Client: The target is a DUF2129 domain-containing protein from Thermoplasmata.

Target sequence: MVVKEIVGRHRYILFYTNEMGKNEIVRRIKKYGDSIKLAFYNGKYGIVKIPHKEKEQVIGFLRNVGIETIKTSGTIKKLKKLISSSLQA

Starting nanobody: QVQLQESGGGLVQPGGSLRLSCAASGDDLSIYATGWYRQAPGHQRELVAVKFRSGNTSYTESVKGRFTISRDNARKMVYLQMNSLKPEDTAVYYCNADRIIVTSGTLRLTSYWGQGTQVTVSS

A model of the two together, with the target as the first chain:
């Protein structure tokens, strides 16, 4: 077994904005540093990939820069399914 | 479910101020992200300001430092204080309330909108 931050201990955070532009999202998340990656954004919902150990720090940071977090997951697929379910409504 | 009605729009000279109000009826506002959008003729509707359920706020860059969103949950009111108004702020302003519900395997967004109030900034 492998328990290493680099190998597979990442988390994905689903967030919501009120139609904030992608450039503005990127500008805000860059203030945290290089360990946060924007993995998906459709203009209303987005997903960031982060190291597992930084989960609580990133949630606090996103809140401070005006980005509302909804849910975390170990897989991006689960969060994309949630986004897809919202589009059917 | 919530119904929203804006007021406080009007004609103002550049540099002036206006305060928009949004009266809500129905649900408690605390379960919504509440905000203001605007739409000028020939343009897409754009976010101006939002106050999230957490209490955090966000503004589009062009209004930062000039506009302030606030919310009074007890009175079911959302406000937009607009200072140092410019001709480019001319638009119909809409109050918005968004609710996100997450259950096992589903995410549902429901959006509510007011009718809009005109703001015109002209000399």
């Amino acid at each position: 077994m492998v328990v290493k931050e680099i190998v597979g201990r990442h988390r994905y955070i689903l967030f919501y904005t009120n139609e904030m532009g992608k450039n503005e999202i990127v500008r805000r998340i860059k203030k945290y540093g290089d360990s946060i990656k924007l993995a998906f954004y459709n203009g209303k919902y987005g997903i960031v990939k982060i190291p597992h150990k930084e989960k609580e720090q990133v949630i606090g940071f996103l809140r401070n820069v005006g980005i509302e977090t909804i849910k975390t997951s170990g897989t991006i697929k689960k969060l994309k399914k949630l986004i897809s379910s919202s589009l059917q409504a | 479910q919530v119904q929203l009605q804006e007021s406080g729009g009007g004609l103002v000279q550049p540099g002036g101020s206006l305060r928009l109000s949004c009266a809500a009826s129905g649900d408690d506002l605390s379960i919504y992200a509440t905000g203001w959008y605007r739409q000028a003729p020939g343009h897409q509707r754009e976010l101006v300001a939002v106050k999230f359920r957490s209490g955090n706020t966000s503004y589009t860059e062009s209004v930062k430092g000039r506009f302030t969103i606030s919310r009074d949950n007890a009175r079911k009111m959302v406000y937009l204080q607009m200072n140092s108004l410019k001709p480019e702020d001319t638009a119909v302003y809409y109050c918005n309330a968004d609710r996100i519900i997450v259950t096992s395997g589903t995410l549902r967004l429901t959006s509510y909108w007011g009718q809009g109030t005109q703001v015109t900034v002209s000399s």

Consultant: All structures and binding effects here, however believable, are computed rather than measured.

Client: Numbering each chain sequentially, what does the binder mutant Leu107Tyr + Leu109Met do?

Consultant: In CDR3, Leu107 rests against target Tyr45, Leu82 and Ser86, and its backbone hydrogen-bonds to Ser85 and Ser86. Leu109 leans on target Lys44. The mutant ranks far lower than the starting design, our baseline. It cannot be placed reliably, so its contacts are unknown, but tyrosine may be too bulky.

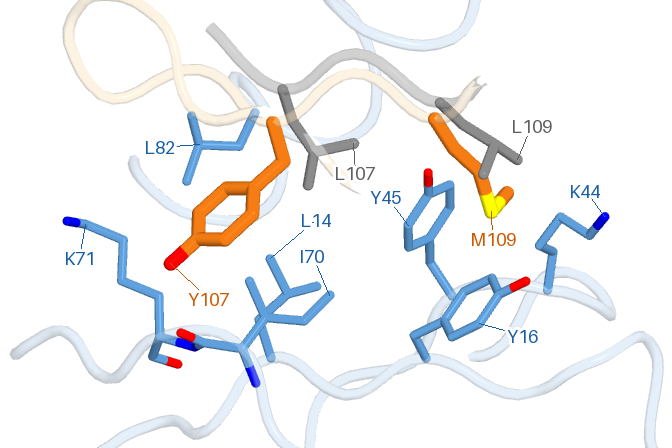
Leu107Tyr + Leu109Met overlaid on the baseline pose near target Tyr45 and Lys44, with old side chains gray, new ones orange and target residues blue. Only one of the repeated predictions is pictured each time, with dashes for its possible hydrogen bonds; the description keeps to bonds found in a majority of the models.

Client: And Leu107Tyr alone, at that same contact with target Tyr45 and Leu82?

Consultant: It scores below the baseline, again without a dependable pose. The site seems to suit leucine better than a large ring, and the milder drop suggests that Leu109Met adds harm in the pair.

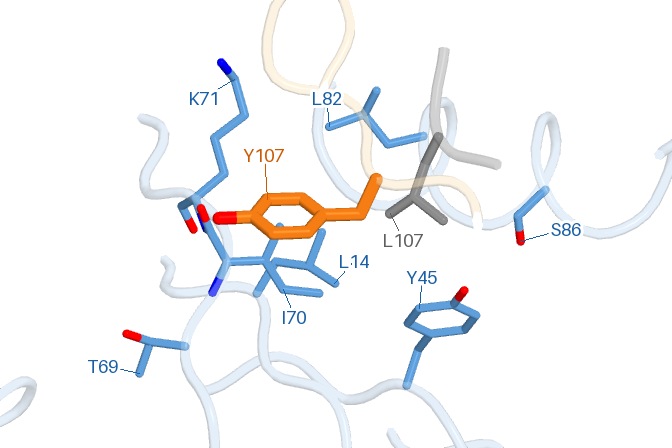
Leu107Tyr overlaid on the baseline pose near target Tyr45 and Leu82.

Client: What about Ser54Gly in CDR2?

Consultant: Ser54 hydrogen-bonds to target Glu68. The ranking is essentially unchanged, and serine stays. Glycine only grazes target Arg63, and binder Asp98 loses its hydrogen bond to target Tyr16, so neither bond appears essential.

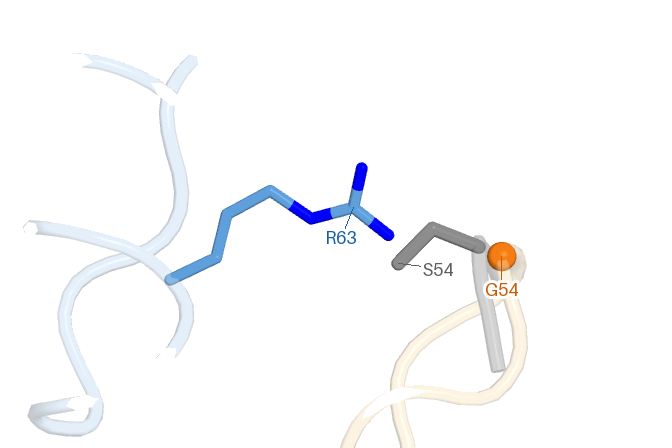
Ser54Gly beside target Arg63, with the old binder overlaid on the new pose.

Client: How does Gly105Leu + Leu107Phe fare?

Consultant: Gly105 in CDR3 brushes target Leu82 and Ser85, beside the patch binder Leu107 fills. This pair is predicted to diminish binding. Its placement is uncertain; another ring at 107 may fit poorly, though either swap could be responsible.

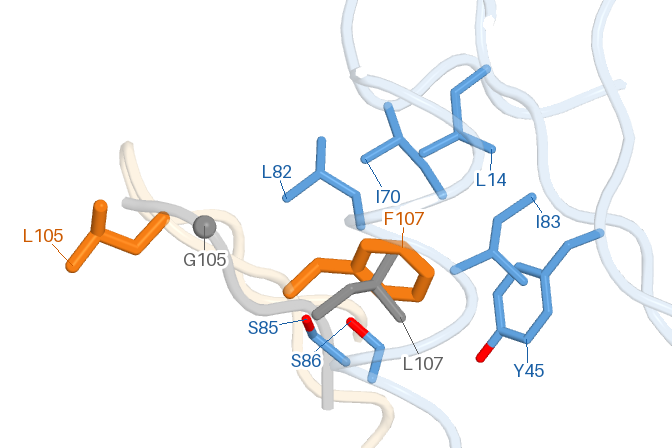
Gly105Leu + Leu107Phe near target Tyr45, Leu82 and Ser85.

Client: And Thr57Arg + Ile100Val?

Consultant: Thr57 in CDR2 hardly reaches target Gly66, while Ile100 in CDR3 lies against target Tyr16 and Ile70. The mutant ranks lower. No trustworthy pose emerges. Valine's shorter side chain might weaken hydrophobic packing, but its effect cannot be separated from arginine's.

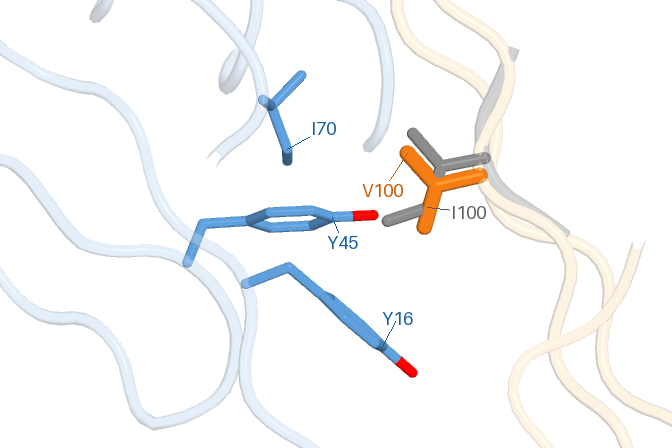
Ile100Val near target Tyr16 and Ile70.

Client: What does Ile100Asp do at that contact with target Tyr16 and Ile70?

Consultant: It is expected to give a weaker binder. The new contacts are unresolved, but a charge is probably costly to bury against these largely nonpolar side chains.

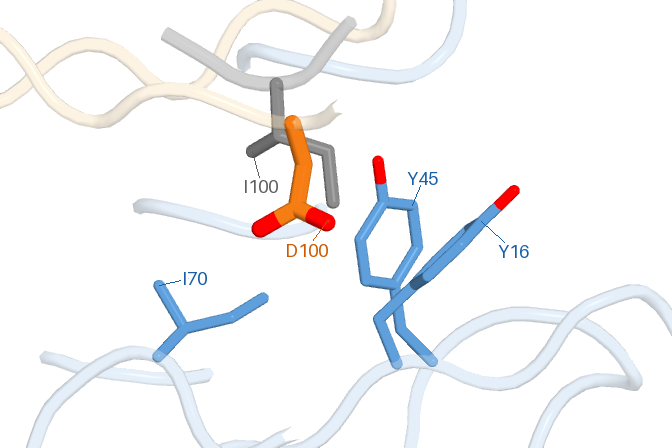
Ile100Asp near target Tyr16, Tyr45 and Ile70.

Client: What about Tyr59His + Thr103Ile?

Consultant: Tyr59 in CDR2 skims target Arg28, and Thr103 in CDR3 skims target Leu82. The pair scores below the baseline, still the starting design. There is no reliable pose, and such faint original contacts do not explain the loss.

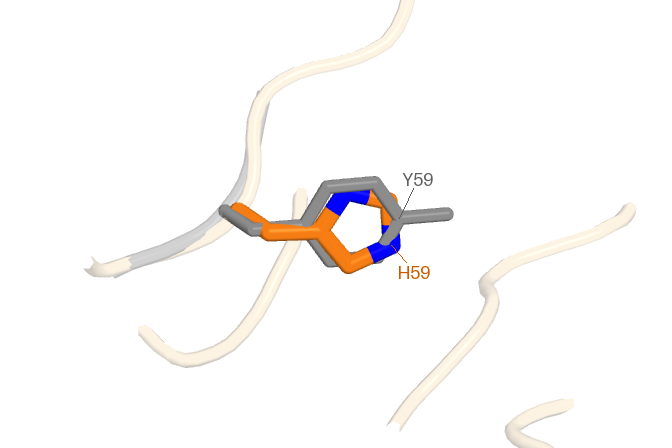
Tyr59His overlaid on the baseline pose, with no target residue close enough to draw.

Client: And Phe52Thr + Asn56Gly in CDR2?

Consultant: Phe52 covers target Tyr16, Gly66 and Glu68, while Asn56 rests on target Arg63 and hydrogen-bonds to its backbone. The modelled interface improves, making this the baseline. Thr52 retains the Gly66 and Glu68 contacts, and Gly56 makes little contact. Binder Arg53 gains a backbone hydrogen bond to target Glu68, and binder Leu109 reaches target Tyr16. Smaller residues may let the loop settle closer, though neither swap earns the credit alone.

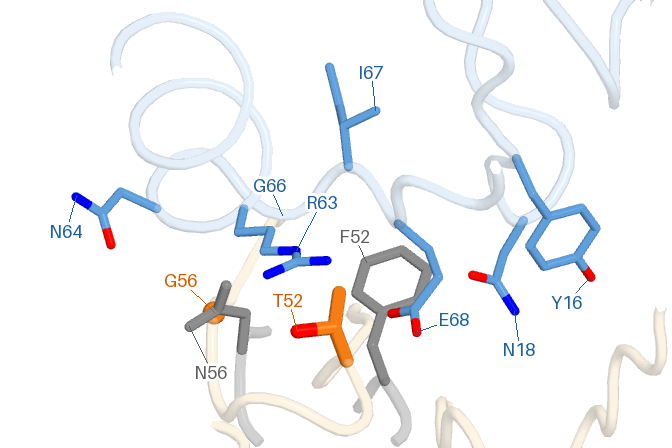
Phe52Thr + Asn56Gly near target Arg63, Gly66 and Glu68.

Client: What happens with Ser58Arg?

Consultant: This CDR2 serine hydrogen-bonds to target Arg28. The swap is predicted to boost binding and is carried forward. Arg58 lies along target Met20 and Arg28, so the long side chain's packing apparently outweighs both the lost bond and the nearby positive charge.

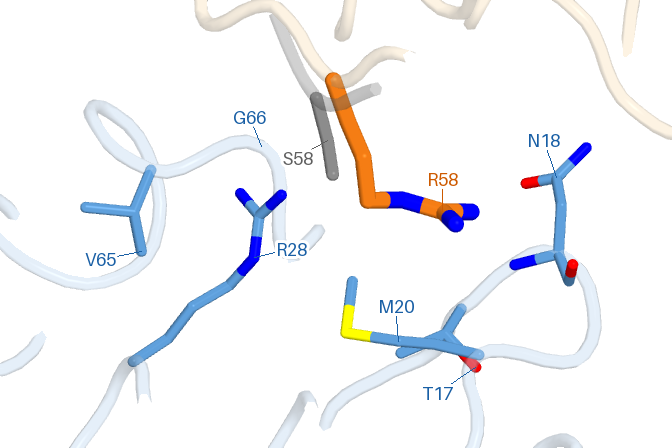
Ser58Arg near target Met20 and Arg28.

Client: How about Arg53His + Thr57Asp?

Consultant: Arg53 in CDR2 presses against target Glu68, forms a salt bridge with it and hydrogen-bonds to the backbone of target Thr69. Thr57 makes only glancing contacts, including target Gly66. The modelled interface deteriorates. His53 keeps just its backbone bond to Glu68, Asp57 has no steady partner, and binder Leu107 loses contact with target Ile70. Losing arginine's charge and reach is a likely cause, though not an isolated one.

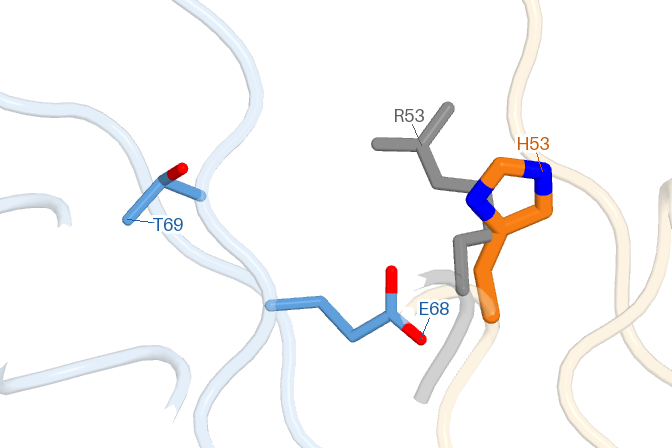
Arg53His near target Glu68 and Thr69.

Client: And Ser54His + Gly105Ile?

Consultant: Ser54 now sits against target Arg63, and Gly105 grazes target Leu82 and Ser85. The mutant ranks higher and becomes the baseline. His54 both touches and hydrogen-bonds to Arg63. Ile105 remains peripheral, but nearby binder Val102 gains contact with target Ile70, so either swap could contribute.

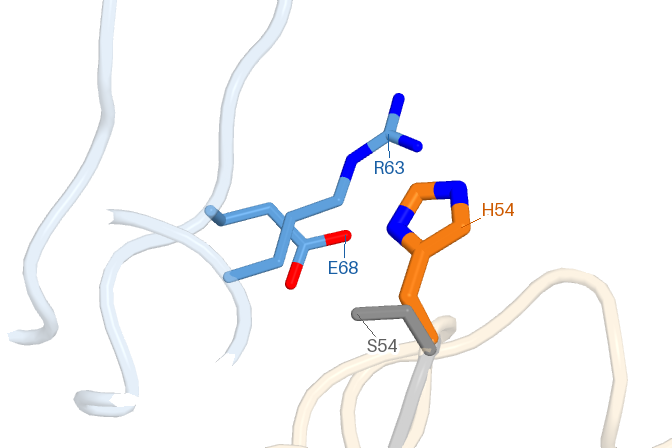
Ser54His near target Arg63 and Glu68.

Client: What does Asp98Leu do in CDR3?

Consultant: Asp98 hydrogen-bonds to target Tyr16 and Asn18. This mutant is expected to be a stronger binder, and it takes over as baseline. Leu98 nestles against Tyr16, binder Ile100 shifts from target Tyr16 to Glu68, and binder Leu109 adds target Tyr45. The aromatic surface probably prefers a nonpolar neighbor to a charge that must shed water.

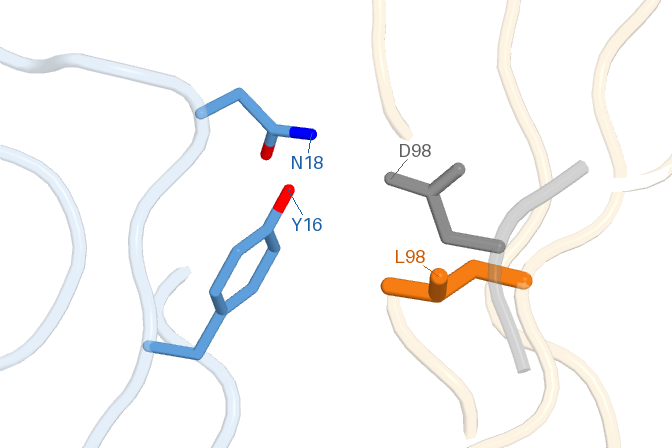
Asp98Leu near target Tyr16 and Asn18.

Client: And Leu109Tyr?

Consultant: Leu109 now spans target Tyr16 and Tyr45. The mutant scores far below the baseline. Tyr109 keeps Tyr16 and hydrogen-bonds to target Lys44 but gives up Tyr45, while binder Arg53 and Ile100 lose packing against target Glu68. The larger ring may nudge the binder out of its seat.

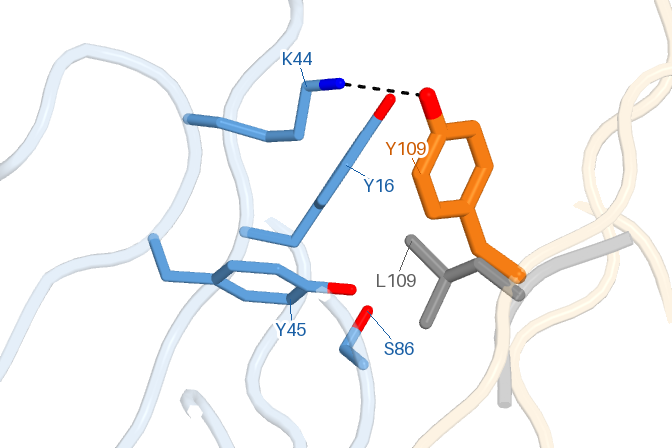
Leu109Tyr near target Tyr16, Lys44 and Tyr45.

Client: What about Leu98Ile + Leu109Tyr?

Consultant: Both leucines touch target Tyr16, and Leu109 also meets target Tyr45. The modelled interface deteriorates sharply. Both replacements contact Tyr16, with Tyr109 hydrogen-bonding to it, yet the same Tyr45 and Glu68 packing disappears. That repetition points to tyrosine as the main problem.

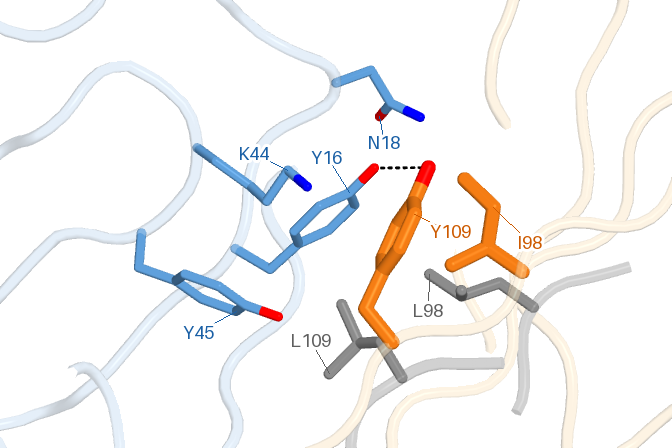
Leu98Ile + Leu109Tyr near target Tyr16 and Tyr45.

Client: How does His54Arg + Leu109Ile fare?

Consultant: His54 leans on target Arg63, and Leu109 on target Tyr16 and Tyr45. The pair ranks lower. Ile109 keeps both tyrosines, while Arg54 brings its positive charge against Arg63. Repulsion is plausible, although isoleucine's shape may also matter.

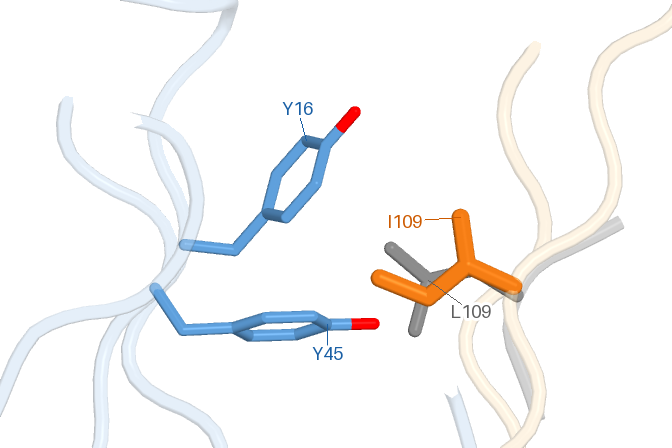
Leu109Ile near target Tyr16 and Tyr45.

Client: And Leu107Ile + Leu109Ile?

Consultant: Leu107 contacts target Tyr45, Ile70, Leu82 and Ser86, with backbone bonds to Ser85 and Ser86; Leu109 bridges the two target tyrosines. This is predicted to diminish binding greatly. Ile109 holds its partners, but Ile107 trades Ile70 and Ser86 packing for target Leu14 and loses the Ser85 bond. Binder Val102 and Leu47 also slip off target Leu82 and Asn18, respectively. Branching closer to the backbone may distort the loop's fit.

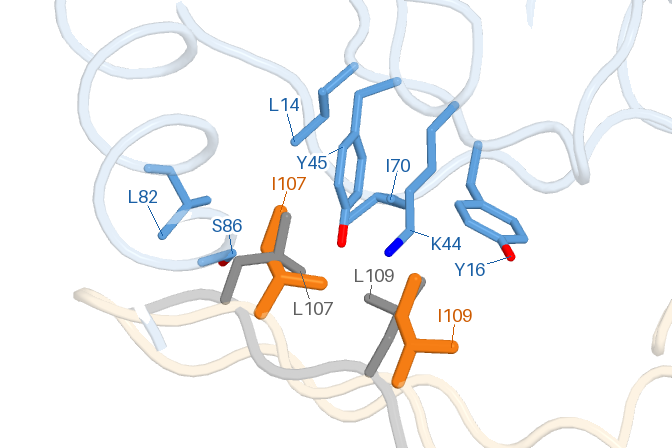
Leu107Ile + Leu109Ile near target Leu14, Tyr45 and Leu82.

Client: Which design ranks highest overall?

Consultant: The one carrying Phe52Thr + Ser54His + Asn56Gly + Ser58Arg + Asp98Leu + Gly105Ile. It scores far above the start, with a confidently modelled interface.

Its sequence: QVQLQESGGGLVQPGGSLRLSCAASGDDLSIYATGWYRQAPGHQRELVAVKTRHGGTRYTESVKGRFTISRDNARKMVYLQMNSLKPEDTAVYYCNALRIIVTSITLRLTSYWGQGTQVTVSS

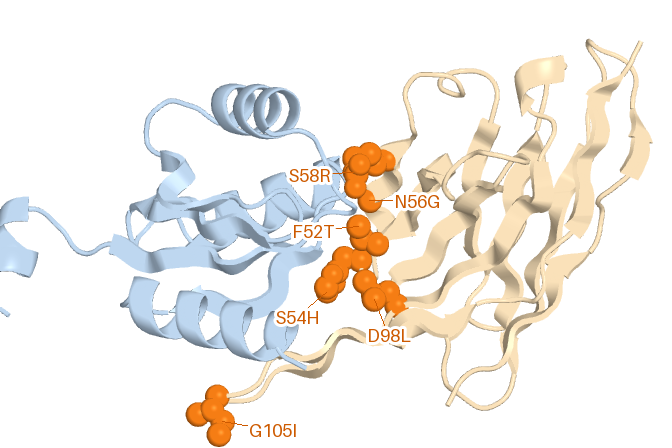
The final complex, with the target pale blue, the binder pale orange and changed side chains as orange spheres.

Client: So what does this target want from a binder?

Consultant: The predictions favor aliphatic CDR3 side chains over target Tyr16, Tyr45, Ile70 and Leu82, supplied by binder Leu98, Ile100, Val102, Leu107 and Leu109. Shape seems to matter too: every mutant replacing Leu107 or Leu109 ranks lower, though only the tyrosine swaps appear alone.

In CDR2, they favor Arg53 for its salt bridge to target Glu68, small residues at 52 and 56 together, and Arg58 along target Met20 and Arg28. His54 beside target Arg63 is favored in combination with binder Ile105. Framework Tyr37 and Leu47 hold target Asn18.

They argue against tyrosine at binder positions 107 or 109 and aspartate at 100, and more tentatively against arginine at 54 or histidine at 53. On this surface, well-fitted packing appears to count for more than an extra hydrogen bond.